# Designing a minibinder against a deazaflavin-dependent oxidoreductase

The target was a nitroreductase family deazaflavin-dependent oxidoreductase from Actinomycetota.

Target sequence, possibly a single domain: MHHCSASSEGVAVHGLTREQTLAVNANVIETFRANGGEMPEGHPLHGNPTLLVTMSGARSGRTLTSPLSYTPDDDAFIVMASAGGSPTLPAWAHNLRANPEVILEVGAETFPAHAEETVGSDRDRAFELMTNSLPRFADYQASVERLIPLFRLHRR

Starting binder sequence: MSEEEEKVLKEVFEILKSPSVETFRKVADKLLKALEKGEINVKEKFENPNVKKLLKEIKDEKDPEIRKMLAAELLIIIFEMSQNNLEE

Predicted starting complex, target first:
Amino acid sequence: MHHCSASSEGVAVHGLTREQTLAVNANVIETFRANGGEMPEGHPLHGNPTLLVTMSGARSGRTLTSPLSYTPDDDAFIVMASAGGSPTLPAWAHNLRANPEVILEVGAETFPAHAEETVGSDRDRAFELMTNSLPRFADYQASVERLIPLFRLHRR
Amino acid sequence: MSEEEEKVLKEVFEILKSPSVETFRKVADKLLKALEKGEINVKEKFENPNVKKLLKEIKDEKDPEIRKMLAAELLIIIFEMSQNNLEE
């Protein structure tokens, strides 16, 4: 029997529950916006390049905002759908595939953007940029059988 | 999962219900203490190899400031893993 708490079946093995994830995302979003797009010293995400992406849900159609790690590529932003090295694709990647017109918040700027899934040699270049900037992402790719997608988010 | 692991994880998740900078610090401290006491079995209960690797690095690291940095990385990975809990 998997047990963490009354709400906990499967949670500890795969990270936070849905409710906990929503609460943490809300805190990260609030902190991001209050600090001009940076996490304060002492925050676990301090020094981790973070953007906010606001999307339409692929199934629900609801507006959803997710904080994601990124690396810049000229005027665009690279994100990687690793979910920490999980074997399945995160919901936000499904949302970008279905609804690629999004709103980004990067630093103190808010603007519309288009999500392009990189393929072939373009993916290889995006992966190199991402893993050079954030080395843990190379470990994520090495730990799963799936080829982890990378998206380039283009300012419109 | 043992009774000790379940208790530690329940306490961690209760703290995370009200996430803040202080909350993340409390979670990191609690996980480190549980690892030191052997209350979490890293080989059996964490199926993500990146989480297992970090827990071993934290256990082996003697410098308290480096251990805090590794605990922050662990929280980042847990946060990133949990993105699968949000539905489309």

All structures and binding changes came from a prediction model's assessment of each variant's interface, not from experiment.

## V21H + F46I

The binder's loop residue Val21 rested against target Gly42, while Phe46, in helix 3, had no stable partner. Changing both left predicted binding about the same, and the starting design remained the template. His21 spread along the target loop from Pro40 to His43, and Ile46 stayed unengaged. Covering more of this loop apparently was not enough in itself.

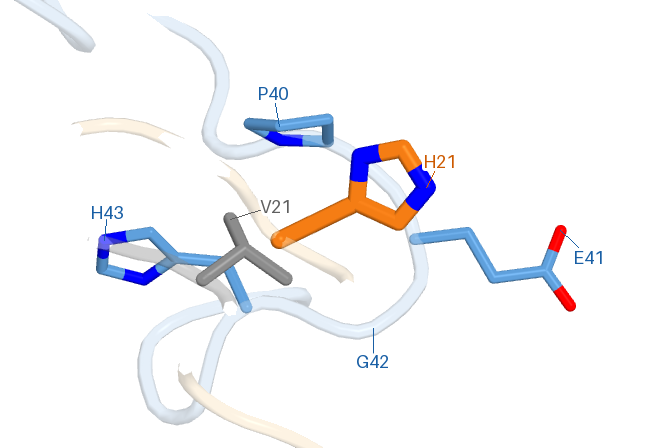
V21H beside target Pro40 to His43, with the old side chain gray, the new one orange and target residues blue. Each close-up shows one of several predicted models, with close polar atoms joined by dashes; the text follows the consensus of the predictions, so the two can differ.

## N85T

Asn85, in binder helix 5, hydrogen-bonded to the backbone of target Leu16 and lay against Arg18. The threonine variant was predicted to bind about equally well and was not kept. The shorter side chain only grazed target Thr21, suggesting that the original contacts were dispensable or offset by small gains elsewhere.

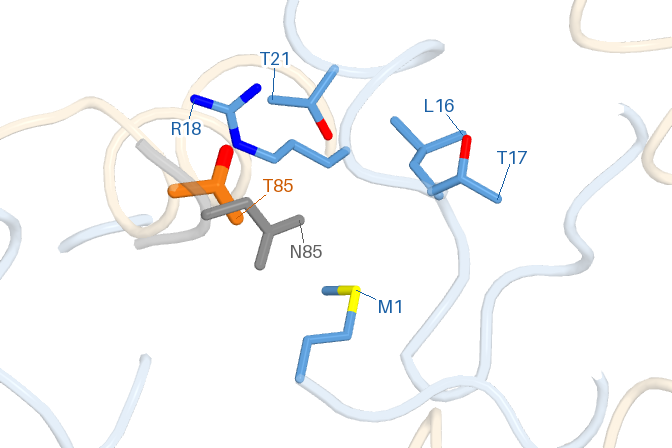
N85T with target Leu16, Thr17, Arg18 and Thr21.

## P19Y + E88D

The binder's loop residue Pro19 brushed target Asn27. Its terminal Glu88 made backbone hydrogen bonds with target Ala58, Arg59 and Ser60, formed a salt bridge with Arg59, and touched Ala91 and His94. This variant was predicted to bind far better and became the template.

Tyr19 only skimmed target Gly42, and Asp88 gave up the salt bridge and the Ser60 bonds. The binder shifted, however: its Val21 now paired backbones with target Gly42, and its Phe24 met target Asn27 and His43. The gain may have come from this new seating, though neither change could be credited alone.

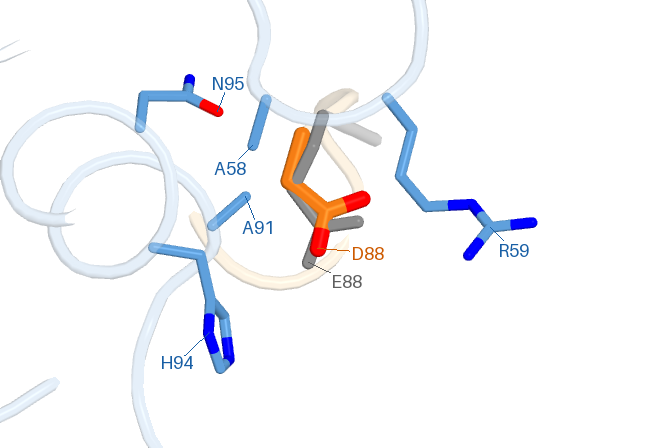
E88D with target Ala58, Arg59, Ala91 and His94.

## T23E + D88E

Thr23, in binder helix 2, hydrogen-bonded through its backbone to target Asn27, and binder Asp88 paired backbones with target Ala58 and Arg59. With glutamate at both positions, the variant was predicted to bind worse and was dropped.

Glu88 recovered the salt bridge to target Arg59, but Glu23 scarcely reached Asn27, and the bond from binder Val21 to target Gly42 disappeared. A longer, charged residue at 23 may have unsettled this region, although the two effects were not separated.

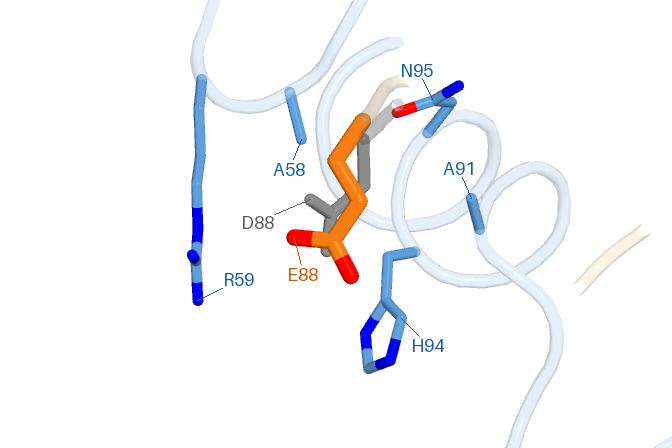
D88E with target Ala58, Arg59, Ala91 and His94.

## F24S

The ring of Phe24, in binder helix 2, lay against target Asn27, His43 and Pro44. Serine made predicted binding far worse, so phenylalanine stayed. Ser24 made only glancing contact with His43 and Pro44, and binder Leu31 lost target Leu16. A small polar group probably could not replace the broad surface that the aromatic ring offered the target's histidine and proline.

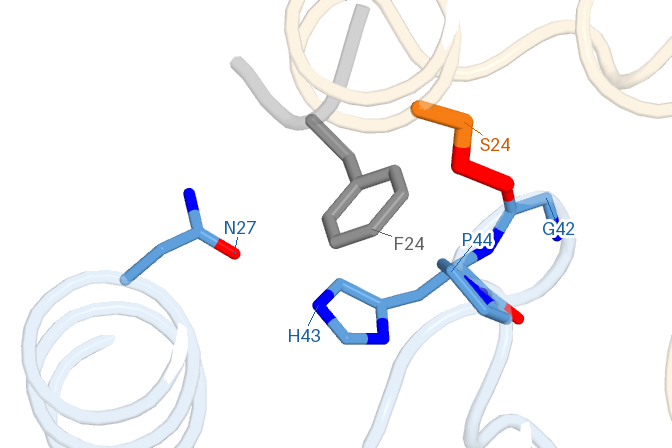
F24S with target Asn27, Gly42, His43 and Pro44.

## I77Y + E80V

In binder helix 5, Ile77 leaned on target Tyr140, while Glu80 hydrogen-bonded to target Ser69 and Tyr140 and formed a salt bridge with Arg136. The double variant was predicted to bind worse and was set aside.

Tyr77 kept contact with Tyr140 and bonded to the backbone of target Gly84, which lost its bond to binder Asn48. Val80 touched only target Ala83. The cost could have come from the bulkier tyrosine, from a short nonpolar valine in polar surroundings, or from both.

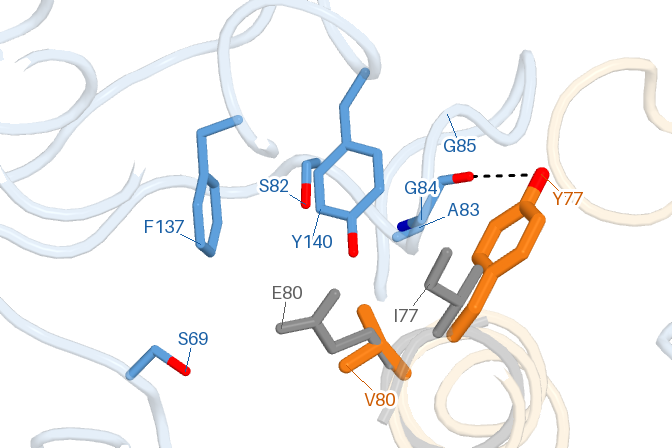
I77Y + E80V with target Ser69, Ala83, Gly84 and Tyr140.

## G38I

Gly38 sat in a binder loop with no lasting contact to the target. The isoleucine variant was predicted to bind far worse, and the template stood. Ile38 had no partner either, but the binder moved, separating its Val21 from target Gly42, its Phe24 from Asn27 and its Val27 from Val24. Glycine allows backbone angles that a β-branched residue resists, so this loop may have helped to position helix 2.

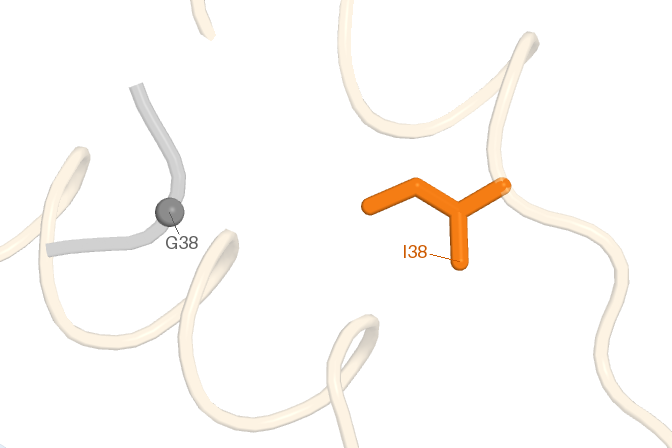
G38I, with the old binder laid onto the new pose and no target residue near enough to draw.

## F24E + F79V

Binder Phe24 covered target Asn27, His43 and Pro44, and Phe79, in helix 5, met target Val24, Asn25 and Pro67. Without the two rings, the variant was predicted to bind far worse and was discarded.

Of those target partners, Glu24 retained only Pro44 and Val79 only Val24. Lost aromatic packing was the likely cause. That agreed with F24S, but left the contribution of position 79 uncertain.

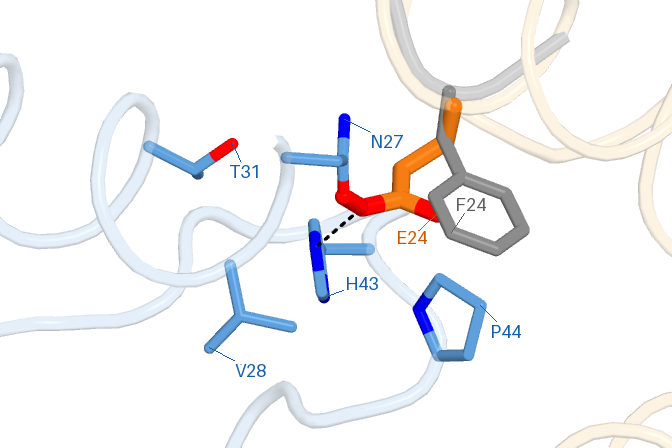
F24E with target Asn27, Val28, Thr31, His43 and Pro44.

## A72G + L86Y

Ala72, in binder helix 5, touched target Pro44, and Leu86, in the binder's tail, nestled against target Thr21 and Leu22. Predicted binding worsened, and neither change was retained. Neither new residue held a steady contact. Glycine removed a methyl group and may have loosened the helix, while tyrosine may have fitted poorly where leucine had sat.

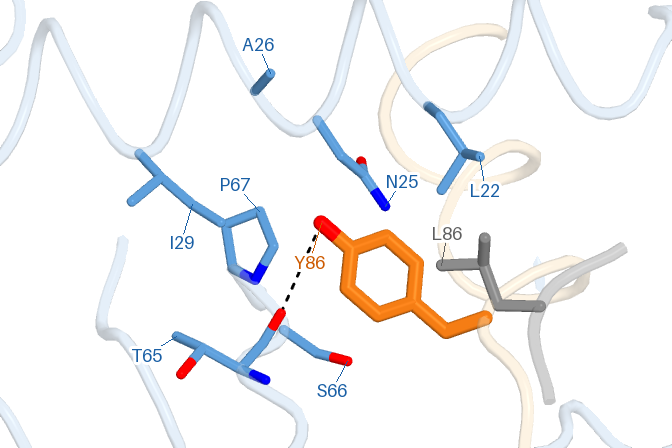
L86Y with target Leu22, Asn25, Ala26 and Pro67.

## F79W

Binder Phe79 occupied a site formed by target Val24, Asn25 and Pro67. With tryptophan there, the variant was predicted to bind better, and it became the template.

Trp79 kept Val24 and Pro67, reached target Leu45 and hydrogen-bonded to Asn25. An indole combines a larger nonpolar face with an NH donor, which plausibly suited this hydrophobic site with a polar edge.

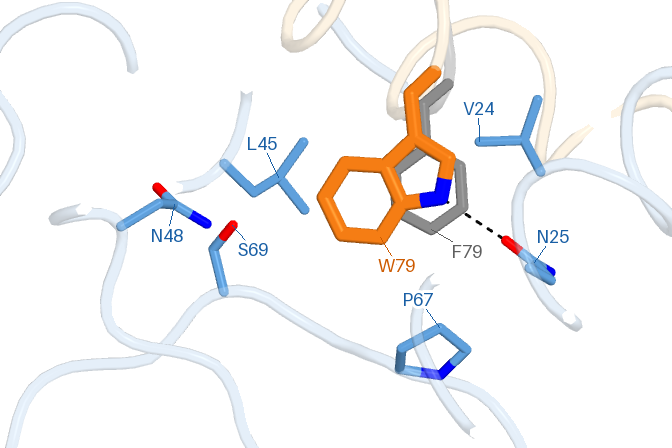
F79W with target Val24, Asn25, Leu45 and Pro67.

## Y19F + F46Y

Binder Tyr19 lightly touched target Gly42, His43 and Pro44, while binder Phe46 still lacked a regular partner. The pair of changes gave a variant predicted to bind worse, which was not adopted.

Phe19 settled against His43 and Pro44, and Tyr46 gained hydrogen bonds with target His14 and Gly85 and contact with Pro87. These added contacts did not explain the decline.

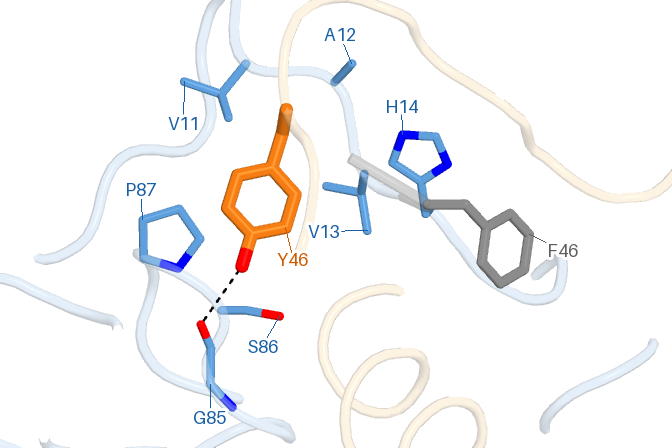
F46Y near target His14, Gly85 and Pro87, with the old binder laid onto the new pose.

## E80R

Binder Glu80 held its polar network with target Ser69, Arg136 and Tyr140. Reversing the charge made little difference to predicted binding, and the template kept glutamate.

Arg80 rested on target Ala83, while binder Glu73 took up a salt bridge with Arg136, perhaps in compensation. The Glu80 network thus appeared replaceable, and its loss alone was an unlikely explanation for I77Y + E80V.

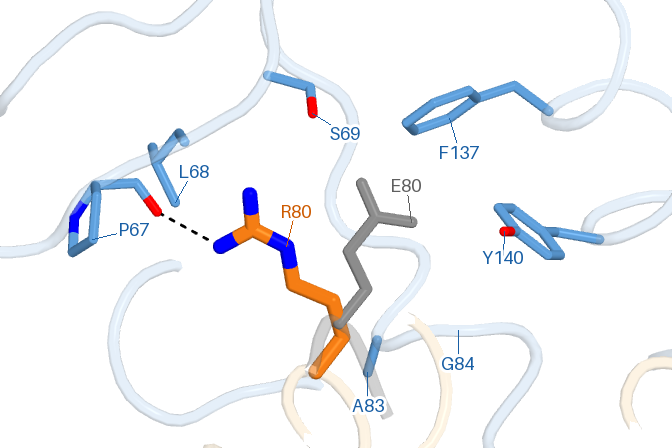
E80R with target Ser69, Ala83, Phe137 and Tyr140.

## N41D + W79F

The binder's loop residue Asn41 hydrogen-bonded to the target backbone at Ala12 and Gly15. Binder Trp79 lay among target Val24, Leu45 and Pro67 and bonded to Asn25. The variant was predicted to bind much like the template, which was retained.

Asp41 had no persistent contact, and Phe79 returned to its earlier partners. Given the F79W result, a decline might have been expected. New contacts elsewhere, including binder Phe46 with target Gly15, may have offset the smaller ring.

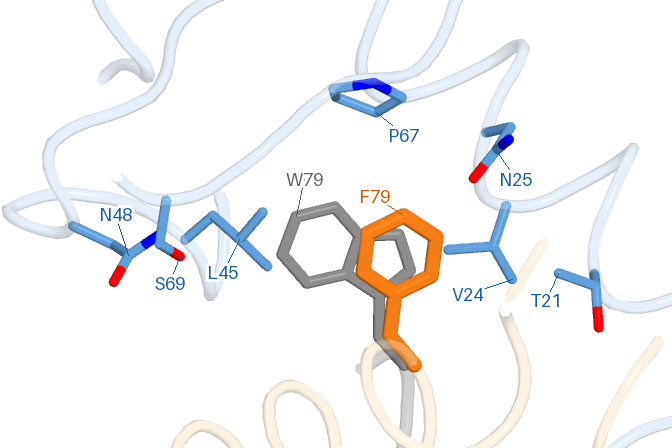
W79F with target Val24, Asn25, Leu45 and Pro67.

## T23S + K45L

Binder Thr23 bonded to target Asn27 through its backbone alone. Lys45, in binder helix 3, lay along target His14 and Gly15 and hydrogen-bonded to Ser86. This variant was predicted to bind better, and both changes entered the template.

Ser23 kept the backbone bond and added a side-chain bond to Asn27, while binder Leu45 touched only Gly15. Farther away, binder Ser82 gained a hydrogen bond to target Thr21. The unbranched serine may have oriented its hydroxyl more easily, but its effect was not isolated from that of the helix-favoring leucine.

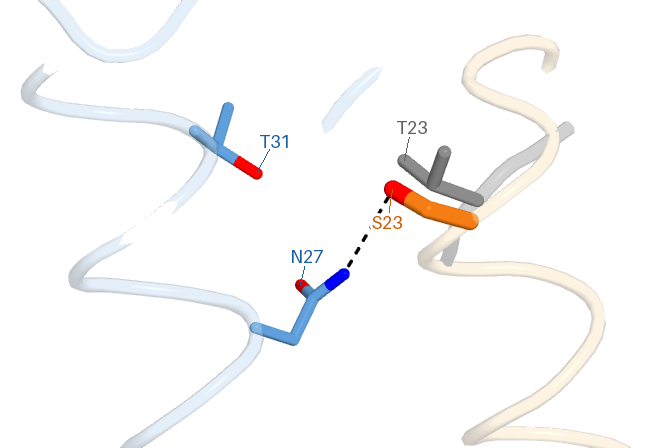
T23S with target Asn27 and Thr31.

## E44V

Glu44, in binder helix 3, contacted target Val13 and His14 and hydrogen-bonded to the backbone of His14 and Gly15. Predicted binding was essentially unchanged with valine, and the template stayed as it was. Val44 kept only the packing against His14. The lost bonds may have been worth little, as often happens where water can take their place.

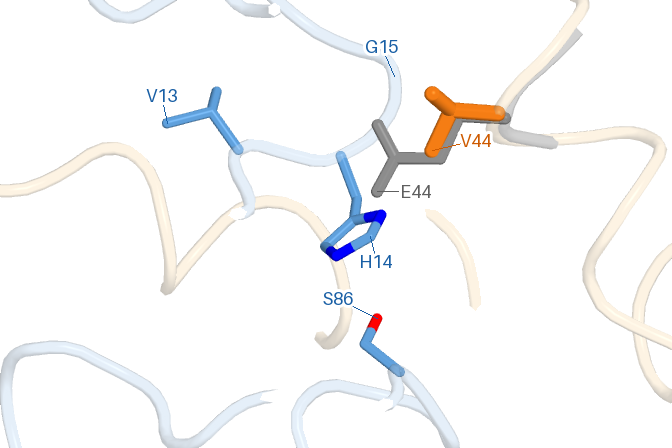
E44V with target Val13, His14, Gly15 and Ser86.

## E47D

Glu47, also in binder helix 3, had no consistent target partner in the template. The aspartate variant was predicted to bind about as well and was not carried forward. Asp47 was equally unengaged, so shortening the side chain while keeping its charge probably mattered little to the interface.

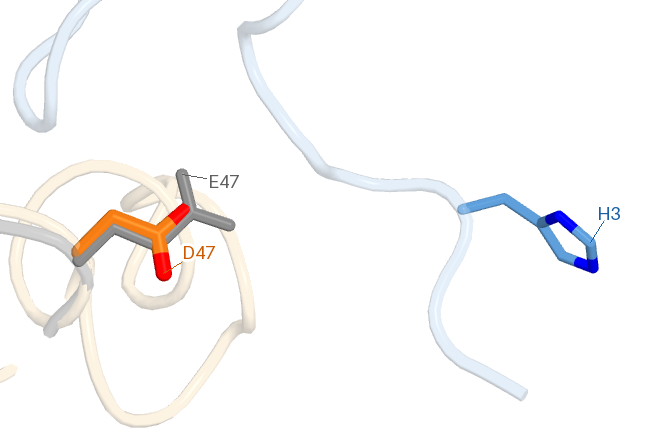
E47D with target His3.

## Y19R + L31I

Binder Tyr19 now lay against target Gly42, His43 and Pro44, and Leu31, in helix 2, against target Leu16 and Gln20. The changes left predicted binding roughly level and were not kept.

Arg19 merely brushed Gly42, whereas Ile31 preserved both of leucine's partners. New contacts from binder Ile40 and Asn41 may have balanced losses around target Gly42 and Asn27.

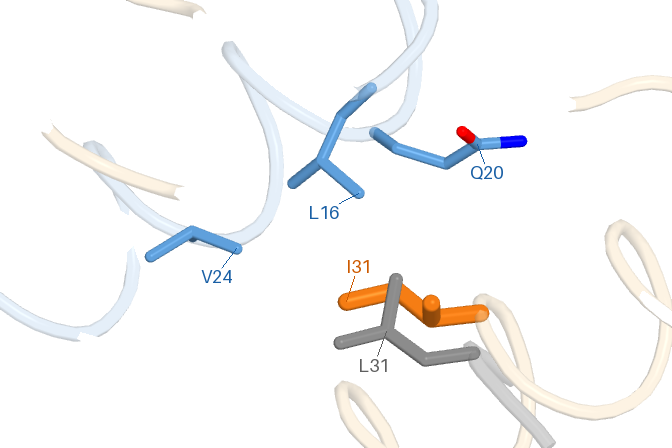
L31I with target Leu16, Gln20 and Val24.

## P19Y + T23S + K45L + F79W + E88D

The best design carried these changes. It had a confidently modelled interface and was predicted to bind far better than the starting design.

Final binder sequence: MSEEEEKVLKEVFEILKSYSVESFRKVADKLLKALEKGEINVKELFENPNVKKLLKEIKDEKDPEIRKMLAAELLIIIWEMSQNNLED

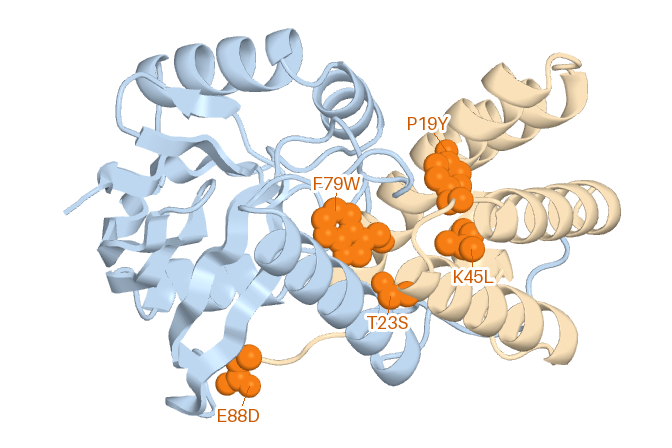
The final complex, with the target pale blue, the binder pale orange and side chains that differ from the start as orange spheres.

The predictions favored aromatic side chains at two binder positions. Phenylalanine at 24, against target Asn27, His43 and Pro44, had the clearest support. At 79, tryptophan packed among target Val24, Leu45 and Pro67 and bonded to Asn25, improving on phenylalanine as a single change, though phenylalanine with N41D did about as well.

Around these anchors, the predictions favored glycine at binder position 38, tyrosine at 19 together with aspartate at 88, and serine at 23 together with leucine at 45. Each pair was supported only as a pair. The polar contacts of binder Glu44, Glu80 and Asn85 could each be given up at little predicted cost, and a salt bridge to target Arg59 was not required.

The changes to avoid, by these predictions, were above all a small polar residue at binder position 24 and a bulky branched one at 38. The combinations F24E + F79V, T23E + D88E, I77Y + E80V, A72G + L86Y and Y19F + F46Y were also disfavored. Overall, the predictions favored well-fitted rings and a binder seated against target Asn27 and the Gly42 to Pro44 loop over simply adding contacts.